# Fitting a nanobody to the protease Prp

The target is Prp, a ribosomal processing cysteine protease from Bacillaceae: MIQVVFERNDNNSIHTFTMSGHAEAAERGKDLVCAGASAVSFGAVNAIAEICDVRLDVEMKGEGGFLRCRVPEKLKLDTYEKVQILLEGLFYSLKTLEEQYGQFIRITNN

The starting binder is a nanobody, numbered sequentially along its chain: QVQLVESGGGLVQAGGSLRLSCAVSGRTHLVGFMGWFRQAPGKEREFVAGISWEGGSTYVADSAKGRFTISRDNAKNSVYLQMDSLKPEDTALYYCAASNVDAGEYAPAPILYAYWGQGTQVTVSS

Predicted complex (target, then binder):
Amino acid sequence: MIQVVFERNDNNSIHTFTMSGHAEAAERGKDLVCAGASAVSFGAVNAIAEICDVRLDVEMKGEGGFLRCRVPEKLKLDTYEKVQILLEGLFYSLKTLEEQYGQFIRITNN
Amino acid sequence: QVQLVESGGGLVQAGGSLRLSCAVSGRTHLVGFMGWFRQAPGKEREFVAGISWEGGSTYVADSAKGRFTISRDNAKNSVYLQMDSLKPEDTALYYCAASNVDAGEYAPAPILYAYWGQGTQVTVSS
Repeated sequence: MIQVVFERNDNNSIHTFTMSGHAEAAERGKDLVCAGASAVSFGAVNAIAEICDVRLDVEMKGEGGFLRCRVPEKLKLDTYEKVQILLEGLFYSLKTLEEQYGQFIRITNN
Repeated sequence: QVQLVESGGGLVQAGGSLRLSCAVSGRTHLVGFMGWFRQAPGKEREFVAGISWEGGSTYVADSAKGRFTISRDNAKNSVYLQMDSLKPEDTALYYCAASNVDAGEYAPAPILYAYWGQGTQVTVSS
């Protein structure tokens, strides 16, 4: 099962998202759920860079199946707000995937 | 925007060498990692080699290990692929690609790369 956790501040803004685990499929990386979750997650990272001129702080483990992205500190308010919109877009894109494939992916707010 | 322009491709005999160059321009502060990919007709695009933009760590696909070397020149915002001991199987269109993140061991995953060049043809004759 793929777990995706969105960690939020007291004001409900997102400061971190973490994707970990594997869909229970025969081959790693060929699973539809893994491909879809990866596409929207890296798509969001790329969109934030292009639209907001912001590189998220990204950690990936060499063992595979782990991605953590953190919003940099001290962003200007208008930039921060744009980043939040794109991260909420990611959250709802992943919720759409969970709706169809909830046996293989779970989205959690903390 | 980040723009990538490849050069250095061409026709070479088996056993020969080529040096590919990738010039990076525009918003280069968005670049965290550079990669070379290749695609032969009728095949999927495959990872060849990658390099961390700031740290300089390199990653080379098994098919190229020992024969290809990736390097960078920070002063010129350029990345190079030195290809030695070329084989007919290396014939492909070679693409330079850039990621917003330091890809590390995830370097083979094309989805990480937001920016792609137009490609430079490498043809290795027997």

The site on Prp runs along a helix bearing Phe42, Asn46, Ala49 and Glu50, past the charged loop residues Asp53 and Arg55, to a strand with Val58 and Met60 and the loop beyond it. The nanobody meets it with two loops, CDR1 and CDR3. All structures and effects here are computed, and real binding may differ.

Every change is made in the binder. Each variant is compared with the baseline, the best design so far, and is carried forward only if it improves on it.

## CDR1 and CDR3 along the helix

What do L30V in CDR1 and Y115R in CDR3 do together?

Prediction: The variant is a poorer binder. The shorter Val30 keeps the target's Ala49 but trades Asp53 for Arg55. Arg115 turns a hydrogen bond with the target's Glu50 into a salt bridge, while the binder's Arg27 loses its own bridge there. The two arginines may be competing for one acid.

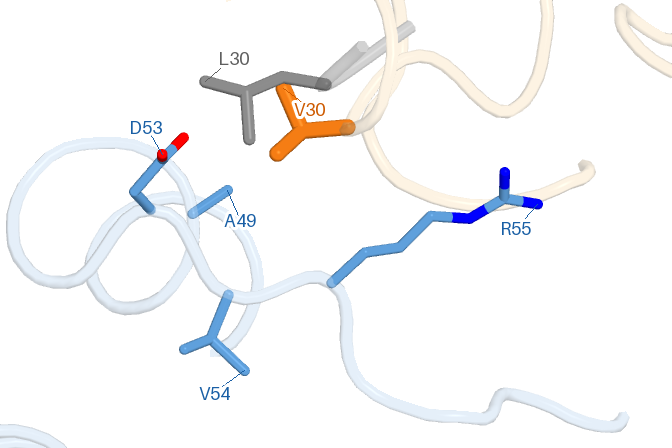
L30V near the target's Ala49, Asp53 and Arg55, with the old side chain gray, the new one orange and target residues blue. Here and below, any dashes link polar atoms that lie close in one sampled model; the text goes by what most predictions agree on, which may be fewer bonds.

How about I111L with Y115F, both in CDR3?

Prediction: The pair is harmless, but no improvement. Leu111 rests on the target's Ala39 as isoleucine does. Phe115 lacks the hydroxyl to bond with Glu50 and leans against it instead, suggesting that this bond matters little.

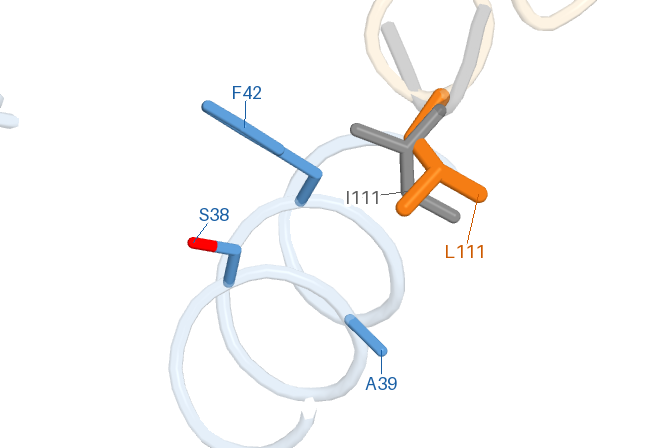
I111L beside the target's Ser38, Ala39 and Phe42.

What follows from R27K, V31Y and L112W?

Prediction: This combination is harmful. Arg27 forms salt bridges with the target's Glu50 and Asp53, whereas Lys27, with its smaller charged head, only brushes Asp53. Tyr31 still just grazes the target's Arg55, and Trp112 covers Phe42 and Met60 as leucine does. The lost bridges are a plausible cause.

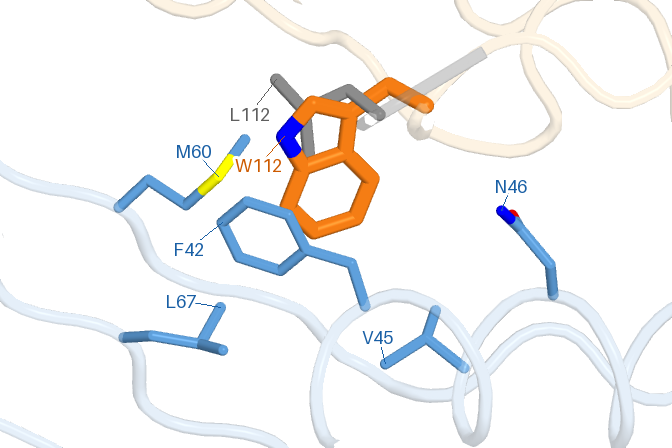
L112W near the target's Phe42 and Met60.

## CDR3 across the strand and loop

What happens with Y106N alone?

Prediction: It makes a better binder and becomes the baseline. Tyrosine lies against the target's Met60, Lys61 and Gly64, while asparagine hydrogen-bonds to the backbone of the last two. The binder's Val101 also reaches Met60. A compact side chain may fit this exposed backbone more easily than a ring.

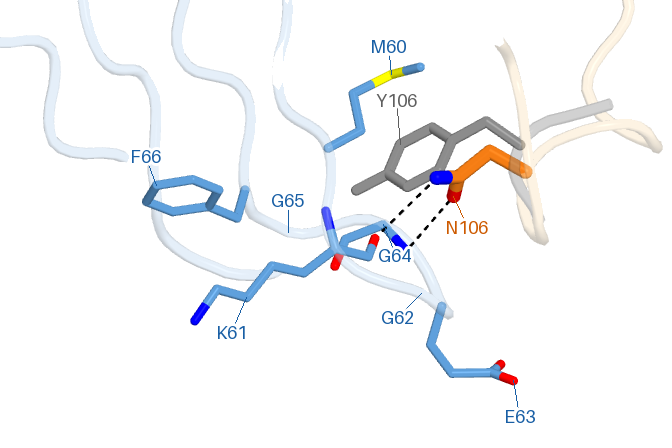
Y106N at the target's Met60, Lys61 and Gly64.

How do V101I, D102F and L112F fare?

Prediction: They are very harmful. In the baseline, Val101 touches the target's Val58 and Met60, Asp102 skims Met60, and Leu112 sits on Phe42 and Met60. The variant cannot be placed reliably, so crowding from the added bulk is only a guess.

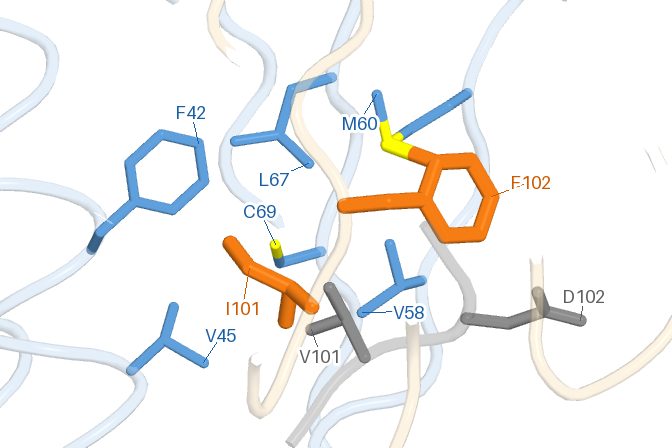
V101I and D102F near the target's Val58 and Met60.

And E54S in CDR2, with A103P and N106Y?

Prediction: A far poorer binder results, with no dependable docking position. The binder's Glu54 has no lasting contact to lose, and Ala103 hardly meets the target's Met60. Restoring Tyr106 undoes the earlier gain, and proline may constrain CDR3, but their effects cannot be separated.

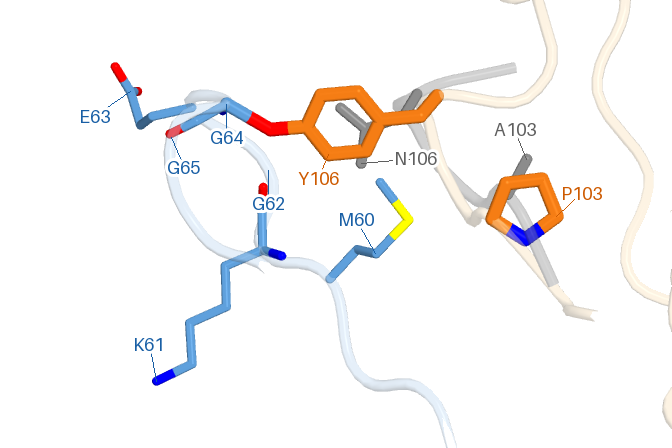
N106Y and A103P by the target's Met60 to Gly65.

What about N100L and N106G?

Prediction: The two together are harmful. Leu100 stays against the target's Ala49 but loses the backbone hydrogen bond to Arg55. Gly106 gives up the bonds to Lys61 and Gly64, and the binder's Val101 leaves Met60. Either change could be responsible.

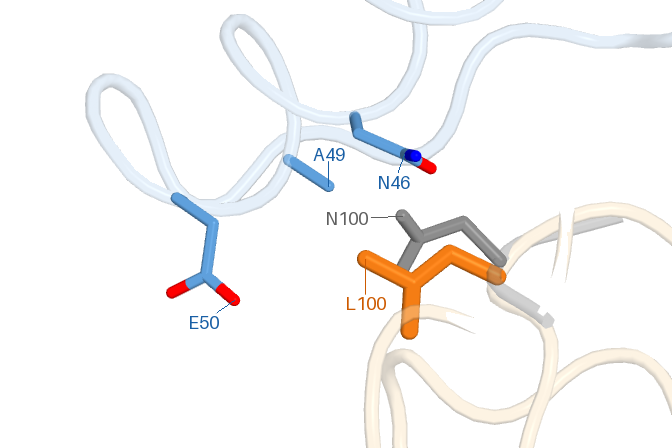
N100L facing the target's Asn46, Ala49 and Glu50.

What do V31I and A109R bring?

Prediction: They are helpful, and both join the baseline. Ile31, like valine, only grazes the target's Arg55. Ala109 has no stable partner, but the long Arg109 hydrogen-bonds to the target's Ser38 and lies against Gly64. That reach is the likelier explanation, though it is not tested alone.

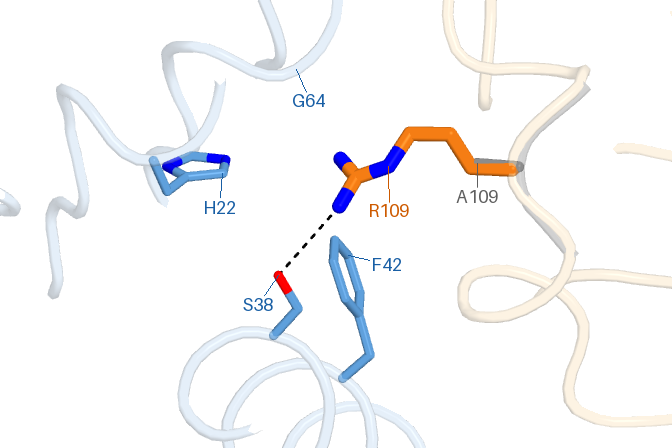
A109R with the target's Ser38, Phe42 and Gly64.

## The acidic patch and the helix face

What does H29S do in CDR1?

Prediction: This single change is very harmful. His29 both hydrogen-bonds to the target's Asp53 and presses against it, while serine scarcely reaches it. The binder's Leu30 loses Asp53 too, so the histidine ring probably helps seat the loop.

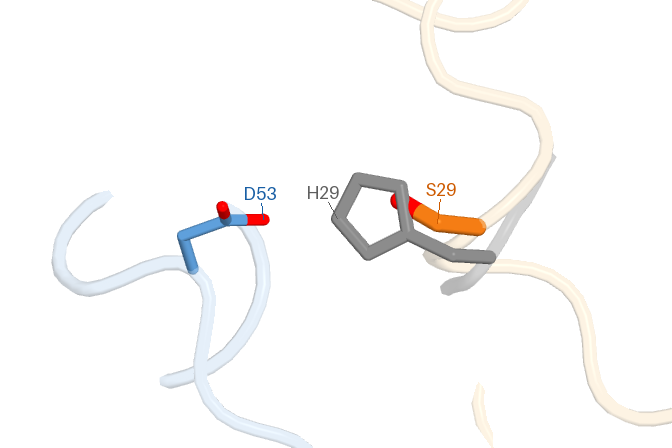
H29S opposite the target's Asp53.

How does L30N fare with I31V?

Prediction: The variant is a much poorer binder. Leu30 nestles against the target's Ala49 and Asp53, while Ile31 is marginal at Arg55. With asparagine and valine there, no trustworthy complex emerges to show what replaces those contacts.

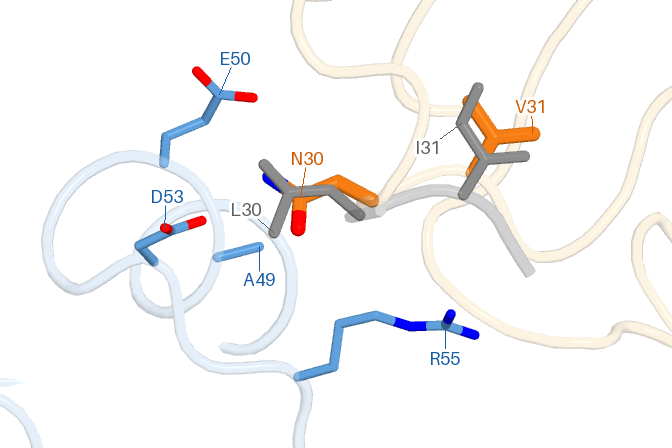
L30N and I31V near the target's Ala49, Asp53 and Arg55.

What comes of N106L, I111Y and Y115H?

Prediction: Together they do great harm. Leu106 cannot make the hydrogen bonds that asparagine now offers the backbone of the target's Gly62 and Gly64. Tyr111 shifts from Ala39 to Ser38 while keeping Phe42, and His115 still bonds to Glu50. The binder's Leu112 loses Met60, hinting that the new side chains displace CDR3.

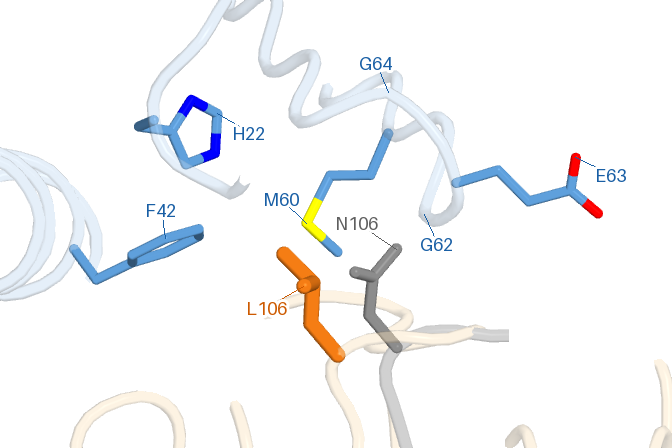
N106L among the target's Phe42, Met60, Gly62 and Gly64.

And L30N by itself?

Prediction: It is very harmful, again leaving the binder's placement uncertain. The earlier drop therefore does not need I31V. Asparagine is near leucine in size but polar, so covering the target's Ala49 probably calls for a nonpolar side chain.

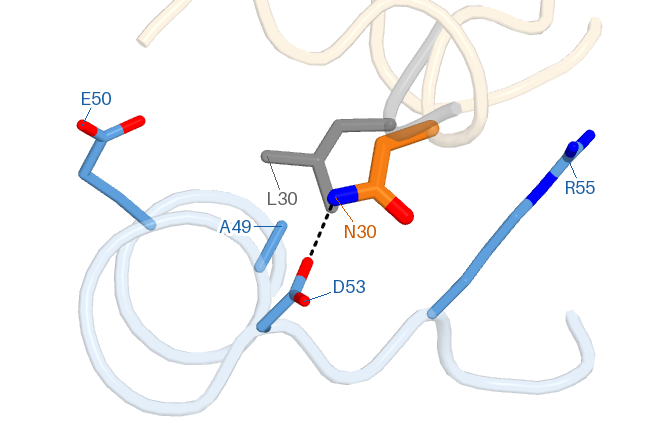
L30N beside the target's Ala49 and Asp53.

## Around the central contacts

What do D102E and L112W do?

Prediction: Binding is far poorer, and no convincing arrangement is found. The changes lengthen an acid at the fringe of the target's Met60 and enlarge the side chain on Phe42 and Met60. Every variant with an aromatic residue at 112 has done worse, though always alongside other changes.

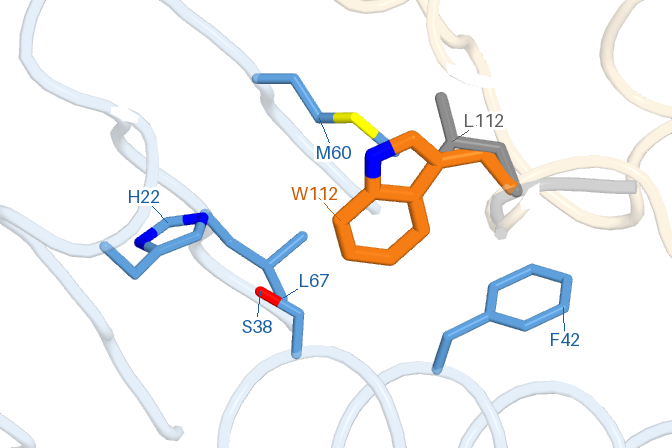
L112W over the target's Phe42 and Met60.

How about A114G and Y115P?

Prediction: These prove harmless, and the baseline stands. Gly114 nearly lets go of the target's Asn46, and Pro115 leaves Glu50. The binder's Asn100 picks up Ala49 and a hydrogen bond to Asn46, which may compensate.

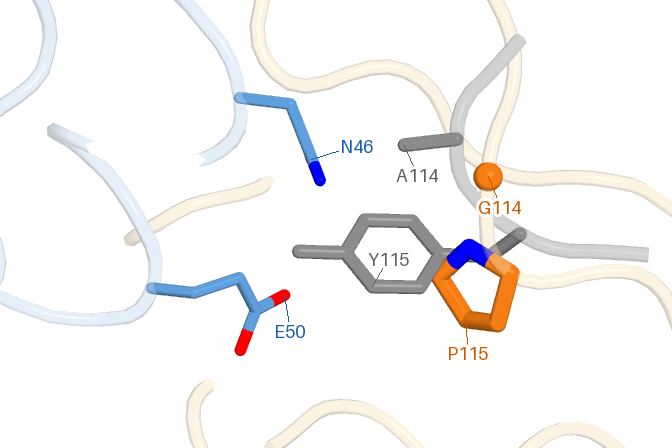
Y115P and A114G near the target's Asn46 and Glu50.

What is the effect of E54L with A114R?

Prediction: The result is a poorer binder. The binder's Leu54 gains only a faint touch on the target's Arg55, and Arg114 rests on Asn46 as alanine does. Val101 and Ile111 lose the target's Met60 and Ala39 respectively, so the changes may unsettle CDR3.

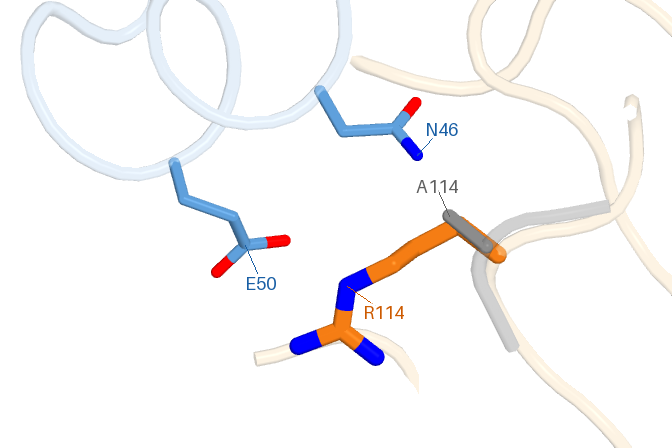
A114R by the target's Asn46 and Glu50.

What does G32D do in CDR1?

Prediction: It is very harmful. Glycine hardly contacts the target's Arg55, whereas aspartate forms a salt bridge with it. However, the binder's Asn100 loses its backbone hydrogen bond to that arginine. The new pairing may disrupt a better one, or the loop may need glycine's flexibility.

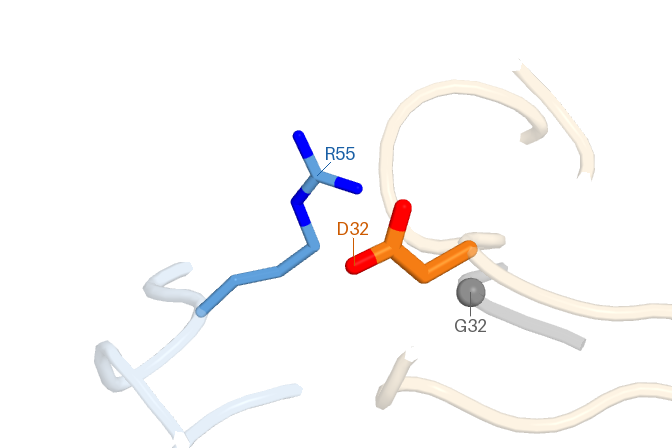
G32D next to the target's Arg55.

What about S57N in CDR2, with N100H and N106G?

Prediction: The set is helpful and forms the new baseline. Binder position 57 stays clear of the target, and Gly106 drops its contacts. His100 keeps the backbone bond to the target's Arg55, lies against Asn46 and Ala49, and hydrogen-bonds to Asn46. Since Gly106 did worse alongside Leu100, a polar ring at 100 is the likeliest source of the gain.

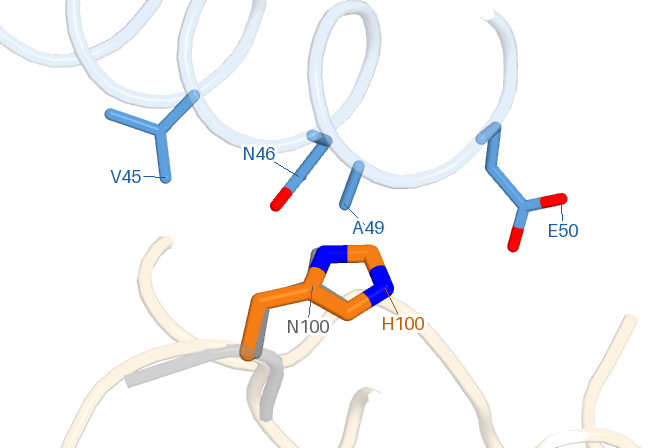
N100H against the target's Asn46 and Ala49.

What does I111T do?

Prediction: The change is harmful. Ile111 now only brushes the target's Ala39 and Phe42, and the smaller, polar threonine loses even that. The binder's Arg109 also loses its bond to Ser38, so isoleucine may help position it.

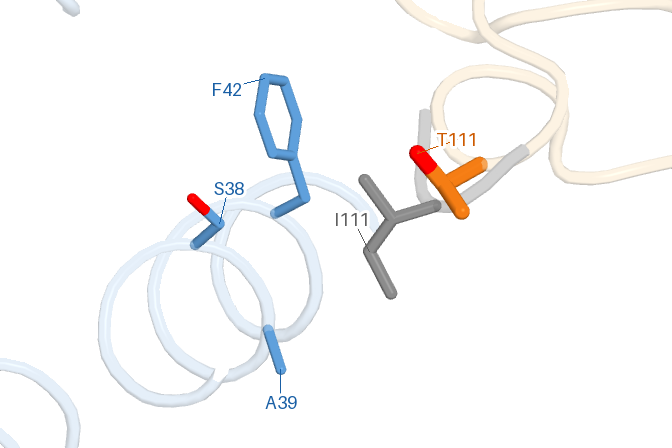
I111T near the target's Ser38, Ala39 and Phe42.

## The whole interface

The best design overall carries V31I, S57N, N100H, Y106G and A109R. It is a far better predicted binder than the start, with moderate confidence in its modelled interface.

Its sequence is: QVQLVESGGGLVQAGGSLRLSCAVSGRTHLIGFMGWFRQAPGKEREFVAGISWEGGNTYVADSAKGRFTISRDNAKNSVYLQMDSLKPEDTALYYCAASHVDAGEGAPRPILYAYWGQGTQVTVSS

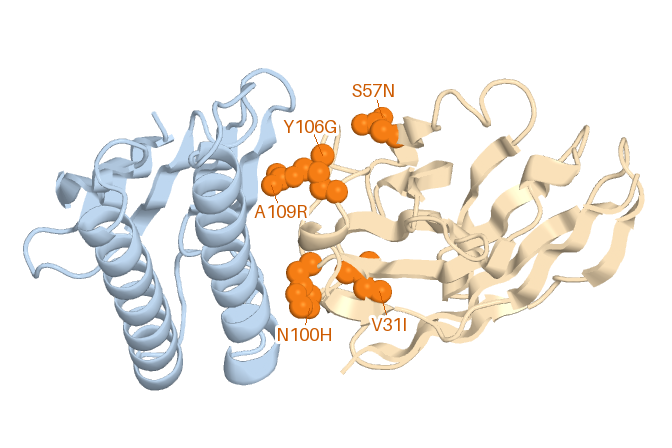
The final complex, with the target pale blue, the binder pale orange and side chains that differ from the start as orange spheres.

In CDR1, the predictions favor Arg27 pairing with the target's Glu50 and Asp53, His29 bonding to Asp53, and nonpolar Leu30 covering Ala49. Single changes give the firmest support to His29, Leu30 and the neighboring Gly32.

In CDR3, they favor a polar ring at 100 against the target's Asn46, with its backbone bonded to Arg55, and a long hydrogen-bond donor at 109 reaching Ser38. Aliphatic side chains suit 101, 111 and 112, facing the target's Val58, Ala39, Phe42 and Met60. Position 106 does best with asparagine or glycine, while 114 and 115 tolerate some trimming.

They argue against shrinking His29, making 30 or 111 polar, putting an acid at 32 and, less certainly, adding bulk around the target's Met60. A new salt bridge is no assured gain when it costs an existing bond.